Mutations in a minibinder against the Betabaculovirus Few polyhedra protein

The surface covered by this 69-residue minibinder centred on an exposed strand of the Betabaculovirus Few polyhedra protein, where aromatic side chains lay among lysines and arginines. The binder paired a short strand with that edge and rested its three helices on the surrounding surface. All structures, and all gains, losses and ties in binding, were computed rather than measured.

Target sequence: MQQQQRCVSSSQNDIDKCVEIFGLGYWNDYDECLRVICEQLDLNINDVQMYSIKGNALLVKLVNERVVNEWERKSREKRLRMHDIVDNGGDTKIKVFAAAPTKFKLLLHTVRKTLPNFKYIWIGKRGVMVRQKSRSQIHIVKNETDIDYLKSFY

Starting binder: MVDTSKMTADEDLDFLLKLLKEATAGGDAEWANFLDHALVFVDQFGKEGEEALKEFIKDNAPYFTYNFQ

Predicted starting complex, target first:
């Protein structure tokens, strides 16, 4: 399979075609891991272009955004656990999500530390989203200047 | 829950999952809707509801932080 190759050092444009898979732990053979996951989720392994190990997740580049949405949907429907793909694998949940840009993941880390009085902090399409409390305005944080601005008002 | 009295926590969490899916595919309005319903869920089910929502977020929204303060 051509997609047995390695890590994605991709541009921002490629992230929209990626998913992150959590809960897999260590494997000797991630090609086999992905094959089993696709079998269990009724997904097409030929849609996988590349993958790489990123921290606690397996980053998988797929052929397009429509397939990303399909992977997320099937994962939510099937609710896989490790014992579904490995005999005696335990109850760890296997979760598939559309990938978030590294820039936003790093910024999320900073925002969590610097705006702890914001009740809701998450990654959205446009950046790190924050809401101070229920029904408050949602703010978009794109850089540290935006953090400094929000600190001056909250 | 199909009867008219009161939805169970599981049925409310299934509804929250639907809203979260809409939010991750959508924009600010969909996120606001999810968050507002999460508030209603916590108000309805109290401390046990908060713990269930924390586990729900841990399971379904890896880049989401809900600060319970």
């Amino acid at each position: 399979m051509q997609q047995q190759q390695r890590c994605v050092s991709s541009s921002q444009n490629d992230i929209d075609k990626c998913v992150e898979i959590f809960g897999l732990g260590y494997w000797n053979d991630y090609d086999e891991c992905l094959r089993v996951i696709c079998e269990q989720l009724d997904l097409n392994i030929n849609d996988v272009q590349m993958y790489s190990i990123k921290g606690n997740a397996l980053l998988v580049k797929l052929v397009n955004e429509r397939v990303v949405n399909e992977w997320e949907r099937k994962s939510r429907e099937k609710r896989l656990r490790m014992h579904d793909i490995v005999d005696n694998g335990g109850d760890t949940k296997i979760k598939v999500f559309a990938a978030a840009p590294t820039k936003f993941k790093l910024l999320l880390h900073t925002v969590r530390k610097t705006l702890p009085n914001f009740k809701y902090i998450w990654i959205g399409k446009r950046g790190v989203m924050v809401r101070q409390k229920s029904r408050s305005q949602i703010h978009i944080v794109k850089n540290e200047t935006d953090i400094d601005y929000l600190k001056s008002f909250y | 829950m199909v009867d008219t009295s009161k939805m169970t926590a599981d049925e409310d969490l299934d509804f929250l999952l639907k809203l979260l899916k809409e939010a991750t595919a959508g924009g600010d309005a969909e996120w606001a809707n999810f968050l507002d319903h999460a508030l209603v869920f916590v108000d309805q089910f109290g401390k046990e509801g908060e713990e269930a929502l924390k586990e729900f977020i841990k399971d379904n929204a890896p880049y989401f932080t809900y600060n319970f303060q």

Each step mutated the baseline, meaning the best design so far, and mutations were carried forward only when the variant ranked above it.

Step 1 was Y63R, in the loop before the binder's strand. Tyr63 hydrogen-bonded to target Glu20, packed against Ala100, Lys105, Leu108 and Ile123, and paired its backbone with Ile123. Compared with the baseline, predicted binding was judged worse. The variant could not be placed reliably on the target. Arginine probably filled this largely nonpolar site poorly and brought a like charge toward Lys105.

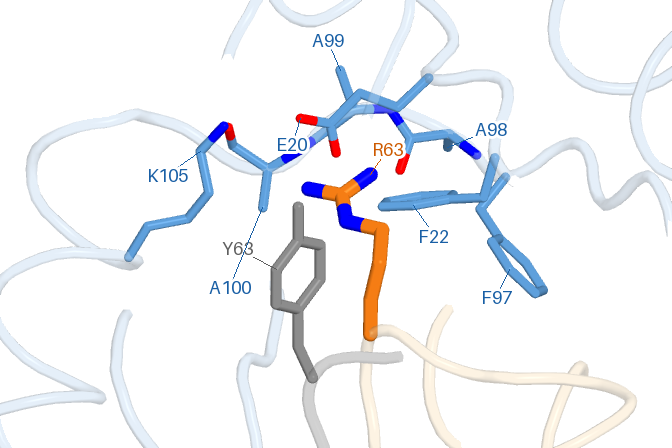
Y63R laid onto the baseline pose, with the old side chain gray, the new one orange and target residues, including Glu20, Ala100 and Lys105, blue. Each close-up shows one of several predicted models, with close polar atoms joined by dashes; some don't hold up in repeat predictions, and the text doesn't count them.

Step 2, A32I+Y63R, combined that mutation with one at Ala32 in the second helix, which grazed target Arg131 and Ile138. The variant seemed, in the prediction, to bind less strongly than the baseline. Its position was again uncertain. Losing the tyrosine could account for the result, so little was learned about isoleucine.

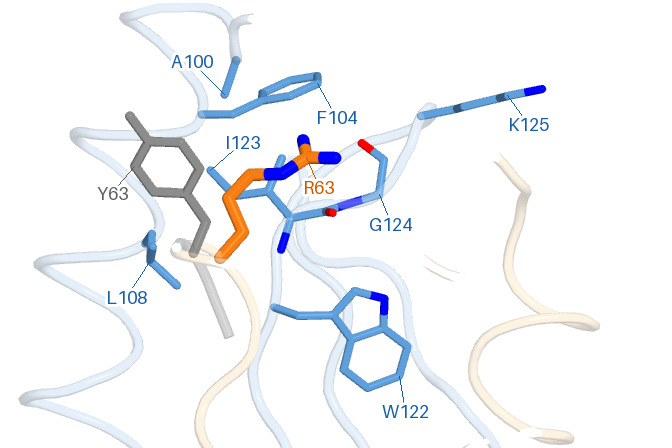
Y63R laid onto the baseline pose near target Ala100, Leu108 and Ile123.

Step 3, N67A, lay just beyond the binder's strand. Asn67 hydrogen-bonded to the backbone of target Phe118 and met Lys119 through both packing and backbone pairing. Next to the baseline, the variant was predicted to bind worse. No dependable complex emerged, but alanine may have been too small to support this end of the strand.

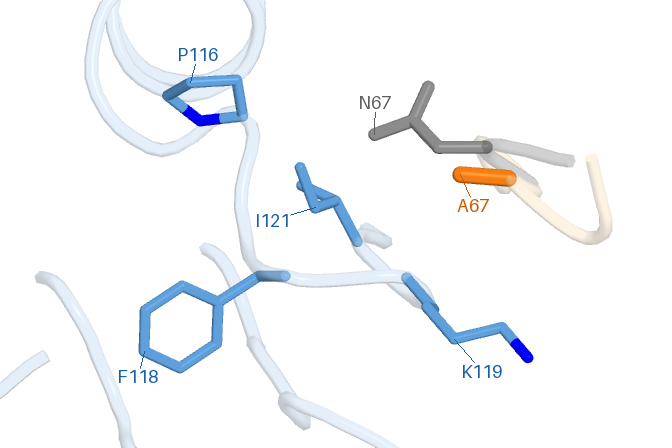
N67A beside target Pro116, Phe118 and Lys119.

Step 4 was L39P+D59P. Leu39 in the second helix rested against target Ser134, and Asp59 in the third formed salt bridges with target Lys93 and Lys95. The modelled interaction suffered, and the binding geometry was unresolved. Proline lacks the backbone hydrogen that helices use, so either mutation could have distorted the fold, quite apart from the lost charge.

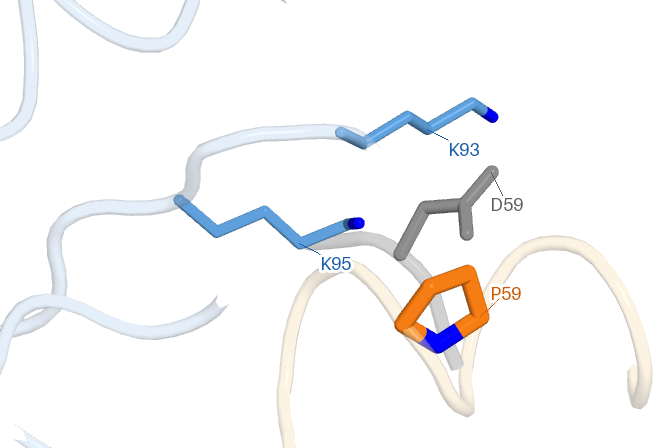
D59P beside target Lys93 and Lys95.

Step 5, D59Y, replaced the same lysine-paired aspartate alone. This change was expected to make the binder hold the target less well, and it gave no trustworthy arrangement. Tyrosine fits a helix more easily than proline, so the missing negative charge, common to both variants, was a plausible cause.

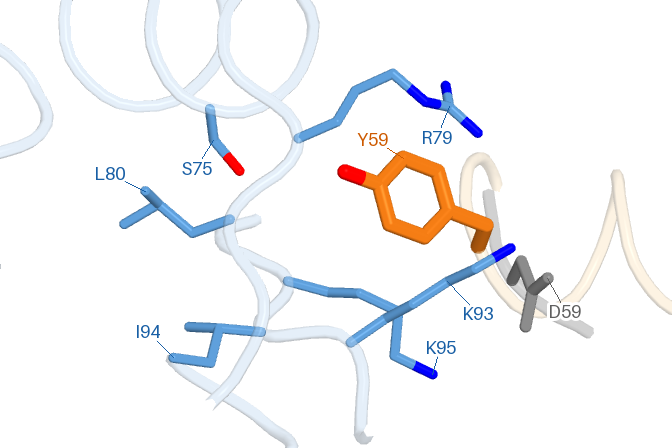
D59Y near target Arg79, Lys93 and Lys95.

Step 6 was T65V, in the binder's strand. Thr65 hydrogen-bonded to target Arg112 and lay against Ile121, with which it also paired backbones. When the variant was weighed against the baseline, its computed binding was worse. Its contacts could not be assigned. Valine has threonine's shape without the hydroxyl, so this particular baseline may have relied on the bond to Arg112.

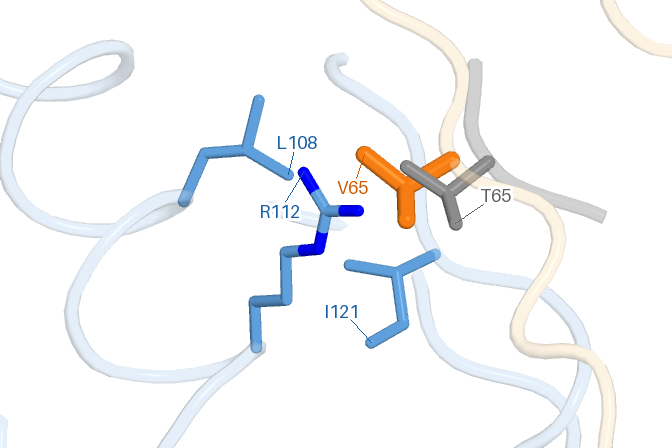
T65V among target Leu108, Arg112 and Ile121.

Step 7, L39D, changed the second-helix leucine that leaned on target Ser134. The variant appeared in the model to bind far more strongly, and it became the baseline. Asp39 formed a salt bridge with target Lys119, hydrogen-bonded to Tyr120 and Ser134, and packed against Tyr120. Elsewhere, binder Asp28 gained contact with target Ile138, while binder Phe64 lost contact with Tyr120. A carboxylate probably suited this cluster of hydrogen-bond donors, which leucine could not satisfy.

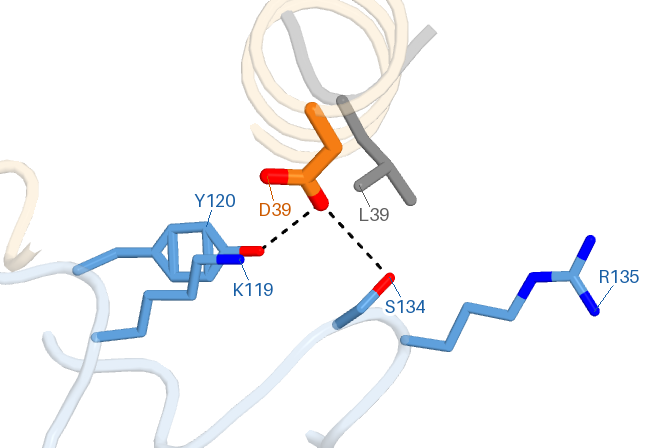
L39D among target Lys119, Tyr120 and Ser134.

Step 8, D36N+D39I, changed two acids on the second helix. Asp36 paired with target Arg131, and Asp39 engaged Lys119, Tyr120 and Ser134. Beside the baseline, the variant was predicted to bind far worse, with no reliable placement. Removing two negative charges from a basic patch was the likely cause, though the share of each mutation was unknown.

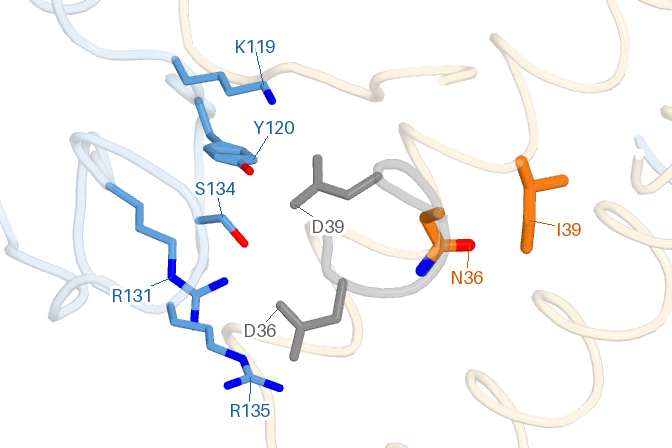
D36N+D39I laid onto the baseline pose near target Lys119, Tyr120, Arg131 and Ser134.

Step 9 was K21N+L35Q. Lys21 in the first helix sat near the like charge of target Arg76, while Leu35 in the second packed against target Tyr120, Trp122 and Arg131. The predicted interaction benefited, and both mutations joined L39D in the baseline. Asn21 hydrogen-bonded to Arg76 and touched Arg73, and Gln35 kept the aromatic contacts while hydrogen-bonding to Arg131. Binder Leu20 and Thr24 also engaged Arg76, and Ala25 reached target Asn69, although Asp39 lost its bond to Ser134 and Thr65 its packing against Ile121. Relief of repulsion may have let the first helix settle, but neither mutation was tested alone.

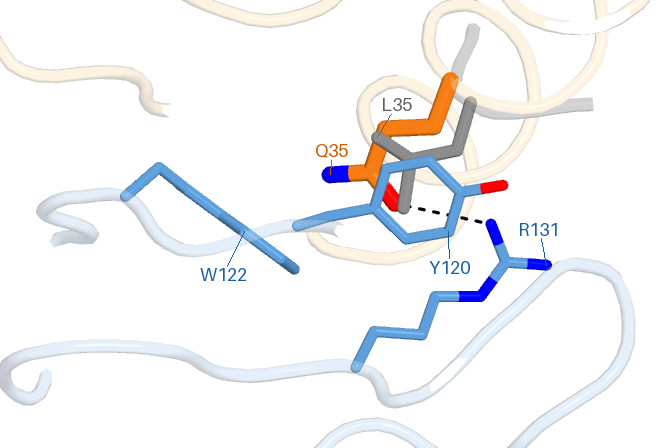
L35Q against target Tyr120, Trp122 and Arg131.

Step 10 was D36H+K58L. Asp36 bridged to target Arg131 and now hydrogen-bonded to Ser134, while Lys58 in the third helix bonded through its backbone to target Lys95. The pair left predicted binding about the same and was not kept. His36 found no consistent partner, and Leu58 only brushed Lys95. The old contacts were apparently dispensable here, which suggested that Asp39 had been the larger loss in step 8.

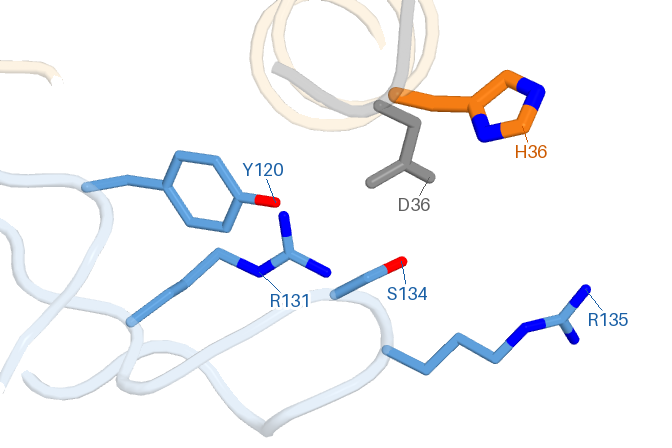
D36H near target Arg131 and Ser134.

Step 11 was Q35F+N67R. Gln35 touched target Tyr120, Trp122 and Arg131, and Asn67 held target Phe118 and Lys119. Assessed against the baseline, modelled binding was judged worse. Phe35 kept the aromatic packing without the bond to Arg131. Arg67 retained Lys119, touched Pro116 and bonded to the backbones of target Arg112, Leu115 and Phe118. Binder Thr65 regained its packing against Ile121, but Asp36 lost Ser134 and Phe64 lost a renewed contact with Tyr120. The losses may have outweighed the additions, though the contacts gave no clear explanation.

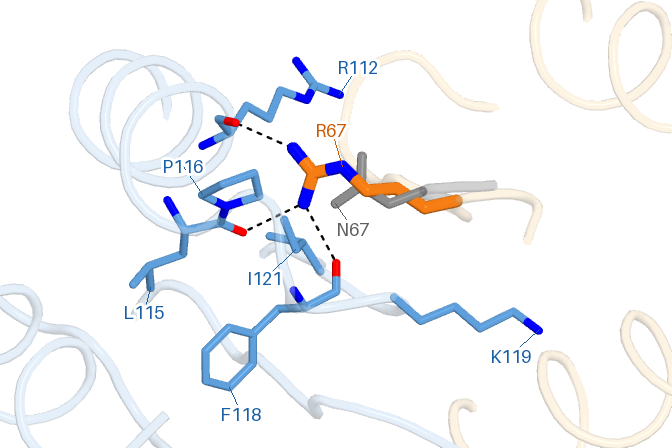
N67R among target Arg112, Leu115, Pro116, Phe118 and Lys119.

Step 12, D14A, changed a first-helix aspartate that formed a salt bridge with target Arg79. The variant seemed by computation to bind about as strongly as the baseline, which stayed in place. Ala14 made no lasting contact. The bridge probably contributed little, as is common when water competes for both charges.

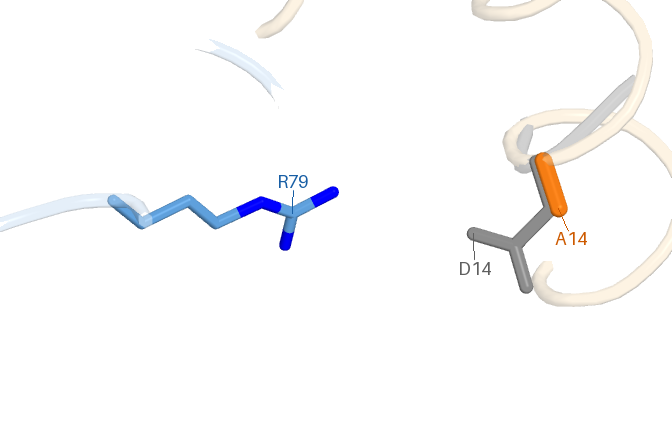
D14A beside target Arg79.

Step 13 was T24S+Q35F. Thr24 in the first helix hydrogen-bonded to target Arg76, and Gln35 bonded to Arg131 beside the two aromatic rings. Next to the baseline, the variant was predicted to bind equally well, and it was not retained. Ser24 preserved the bond to Arg76. Phe35 lay against Tyr120 and Trp122 without bonding to Arg131, and binder Asp36 lost its salt bridge. This tolerance pointed toward Arg67, or its combination with Phe35, as the difficulty in step 11.

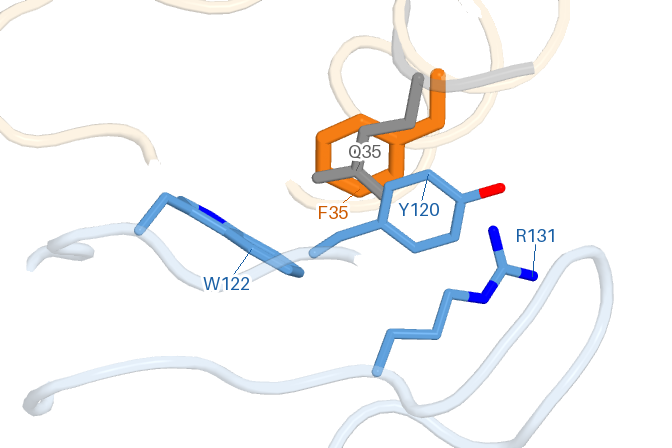
Q35F against target Tyr120, Trp122 and Arg131.

Step 14, T65V+N67V, replaced the residues that hydrogen-bonded to target Arg112 and the Phe118 backbone. The computed interaction was essentially unaffected, so the baseline stood. Val65 packed against Arg112 and Val67 against Lys119, and both kept their backbone pairing, although binder Pro62 lost a backbone bond to Arg112. T65V alone had been unfavorable in step 6. Perhaps the contacts acquired since then made the hydroxyl less necessary, or perhaps Val67 compensated.

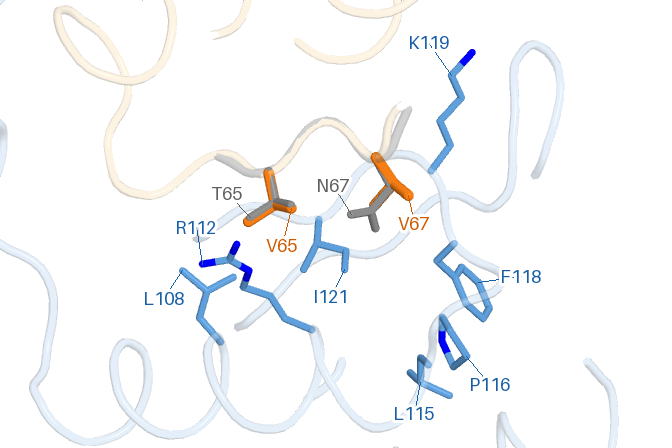
T65V+N67V along target Arg112, Phe118, Lys119 and Ile121.

Step 15 was L20V+A32L. Leu20 in the first helix rested on target Arg76, and Ala32 scarcely reached Arg131. These mutations made no appreciable difference to expected binding and were set aside. Val20 still touched Arg76, and Leu32 packed against target Arg131 and Ile138. However, binder Asp36 lost its bonds to Arg131 and Ser134, and Lys58 its bond to Lys95, so the added packing may have been offset.

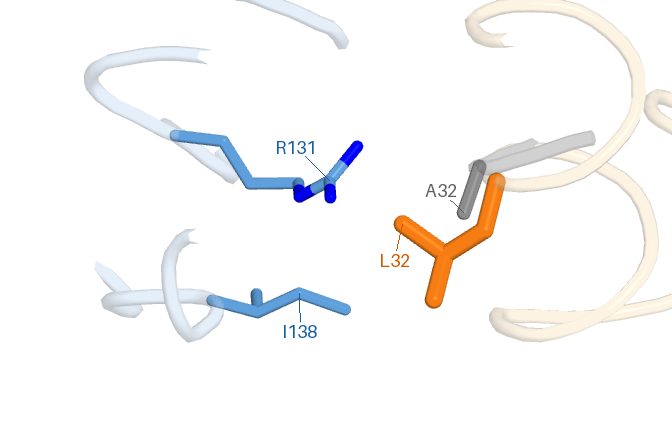
A32L beside target Arg131 and Ile138.

Step 16, Y66F, altered a strand residue that lay against target Lys119 and Tyr120. Compared with the baseline, predicted binding was judged equivalent, and tyrosine stayed. Phe66 made the same contacts, suggesting that the ring did the packing and the hydroxyl added little.

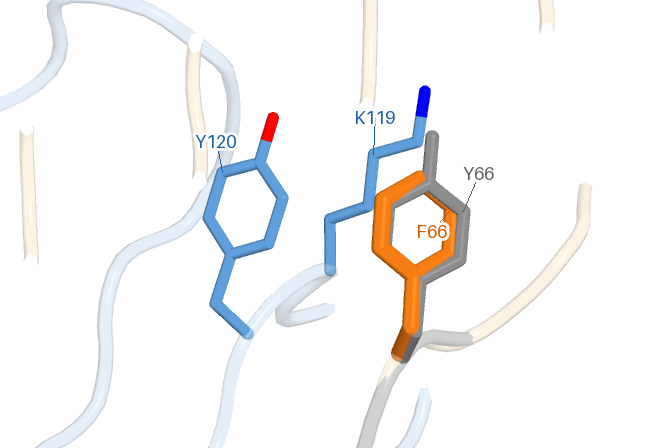
Y66F against target Lys119 and Tyr120.

Step 17 was Q35N+P62R. Gln35 contacted target Tyr120, Trp122 and Arg131, while Pro62, in the loop before the strand, touched target Phe97 and bonded through its backbone to Arg112. The modelled variant seemed to bind about as strongly as the baseline and was not adopted. Asn35 kept Tyr120 and Arg131 but lost Trp122. Arg62 packed against target Phe22 and Phe97 without the Arg112 bond, and binder Asp39 added packing against Lys119. These exchanges may have balanced out.

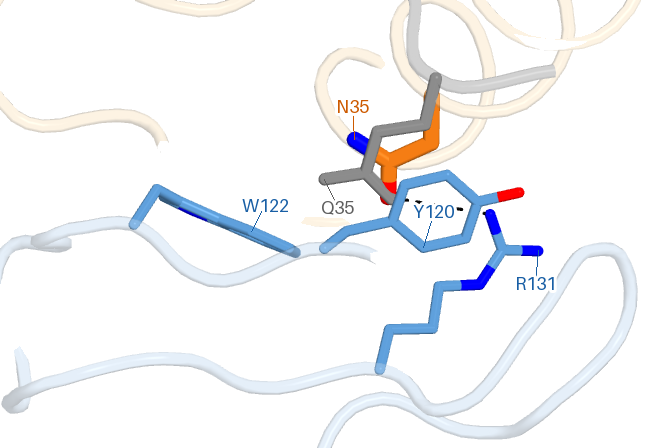
Q35N near target Tyr120, Trp122 and Arg131.

Step 18 was A25S+N67K. Ala25 in the first helix touched target Asn69, and Asn67 engaged target Phe118 and Lys119. Beside the baseline, the variant was expected to bind equally well, so neither mutation was kept. Ser25 still met Asn69. Lys67 kept its packing and backbone pairing with Lys119, and it touched Pro116 and bonded to that backbone instead of Phe118. Preserved strand pairing probably helped accommodate the change.

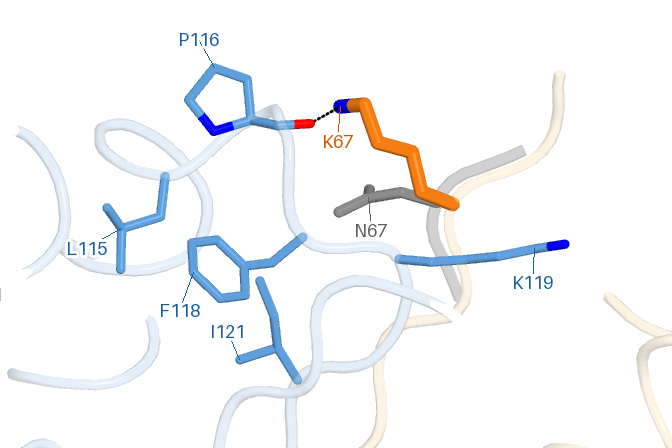
N67K beside target Pro116, Phe118 and Lys119.

The best design overall was the step 9 variant, carrying K21N+L35Q+L39D, and it was predicted to bind far better than the start.

Final binder: MVDTSKMTADEDLDFLLKLLNEATAGGDAEWANFQDHADVFVDQFGKEGEEALKEFIKDNAPYFTYNFQ

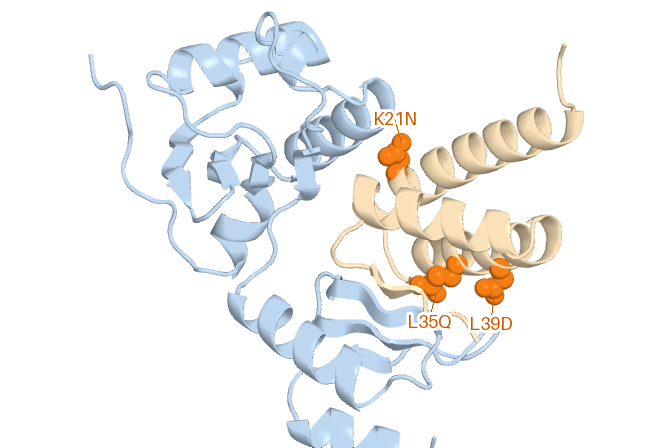
The final complex, with the target pale blue, the binder pale orange and the side chains of K21N+L35Q+L39D as orange spheres.

The predictions favored a binder that paired with the target's exposed strand and met the surrounding positive charges with acidic or neutral polar side chains. The clearest preference was for aspartate at binder position 39, facing target Lys119 and Tyr120. Asn21 and Gln35 were favored together as partners for target Arg76 and Arg131, although position 35 accepted phenylalanine or asparagine in some combinations. Tyr63 in its largely nonpolar site and Asp59 beside two target lysines were preferred to the replacements tried in the starting design.

Along binder positions 65 to 67, the predictions favored backbone pairing supported by side-chain packing, with either tyrosine or phenylalanine at 66. Thr65 and Asn67 remained the safest choices, because tolerance there varied with the substitute and the background. Positions 14, 20, 24, 25, 32, 36, 58 and 62 accepted changes in the best design without predicted gain. The changes to avoid were arginine at 63, loss of the acids at 39 and 59, alanine at 67 and, less certainly, arginine at 67, prolines within helices and a positive charge facing target Arg76.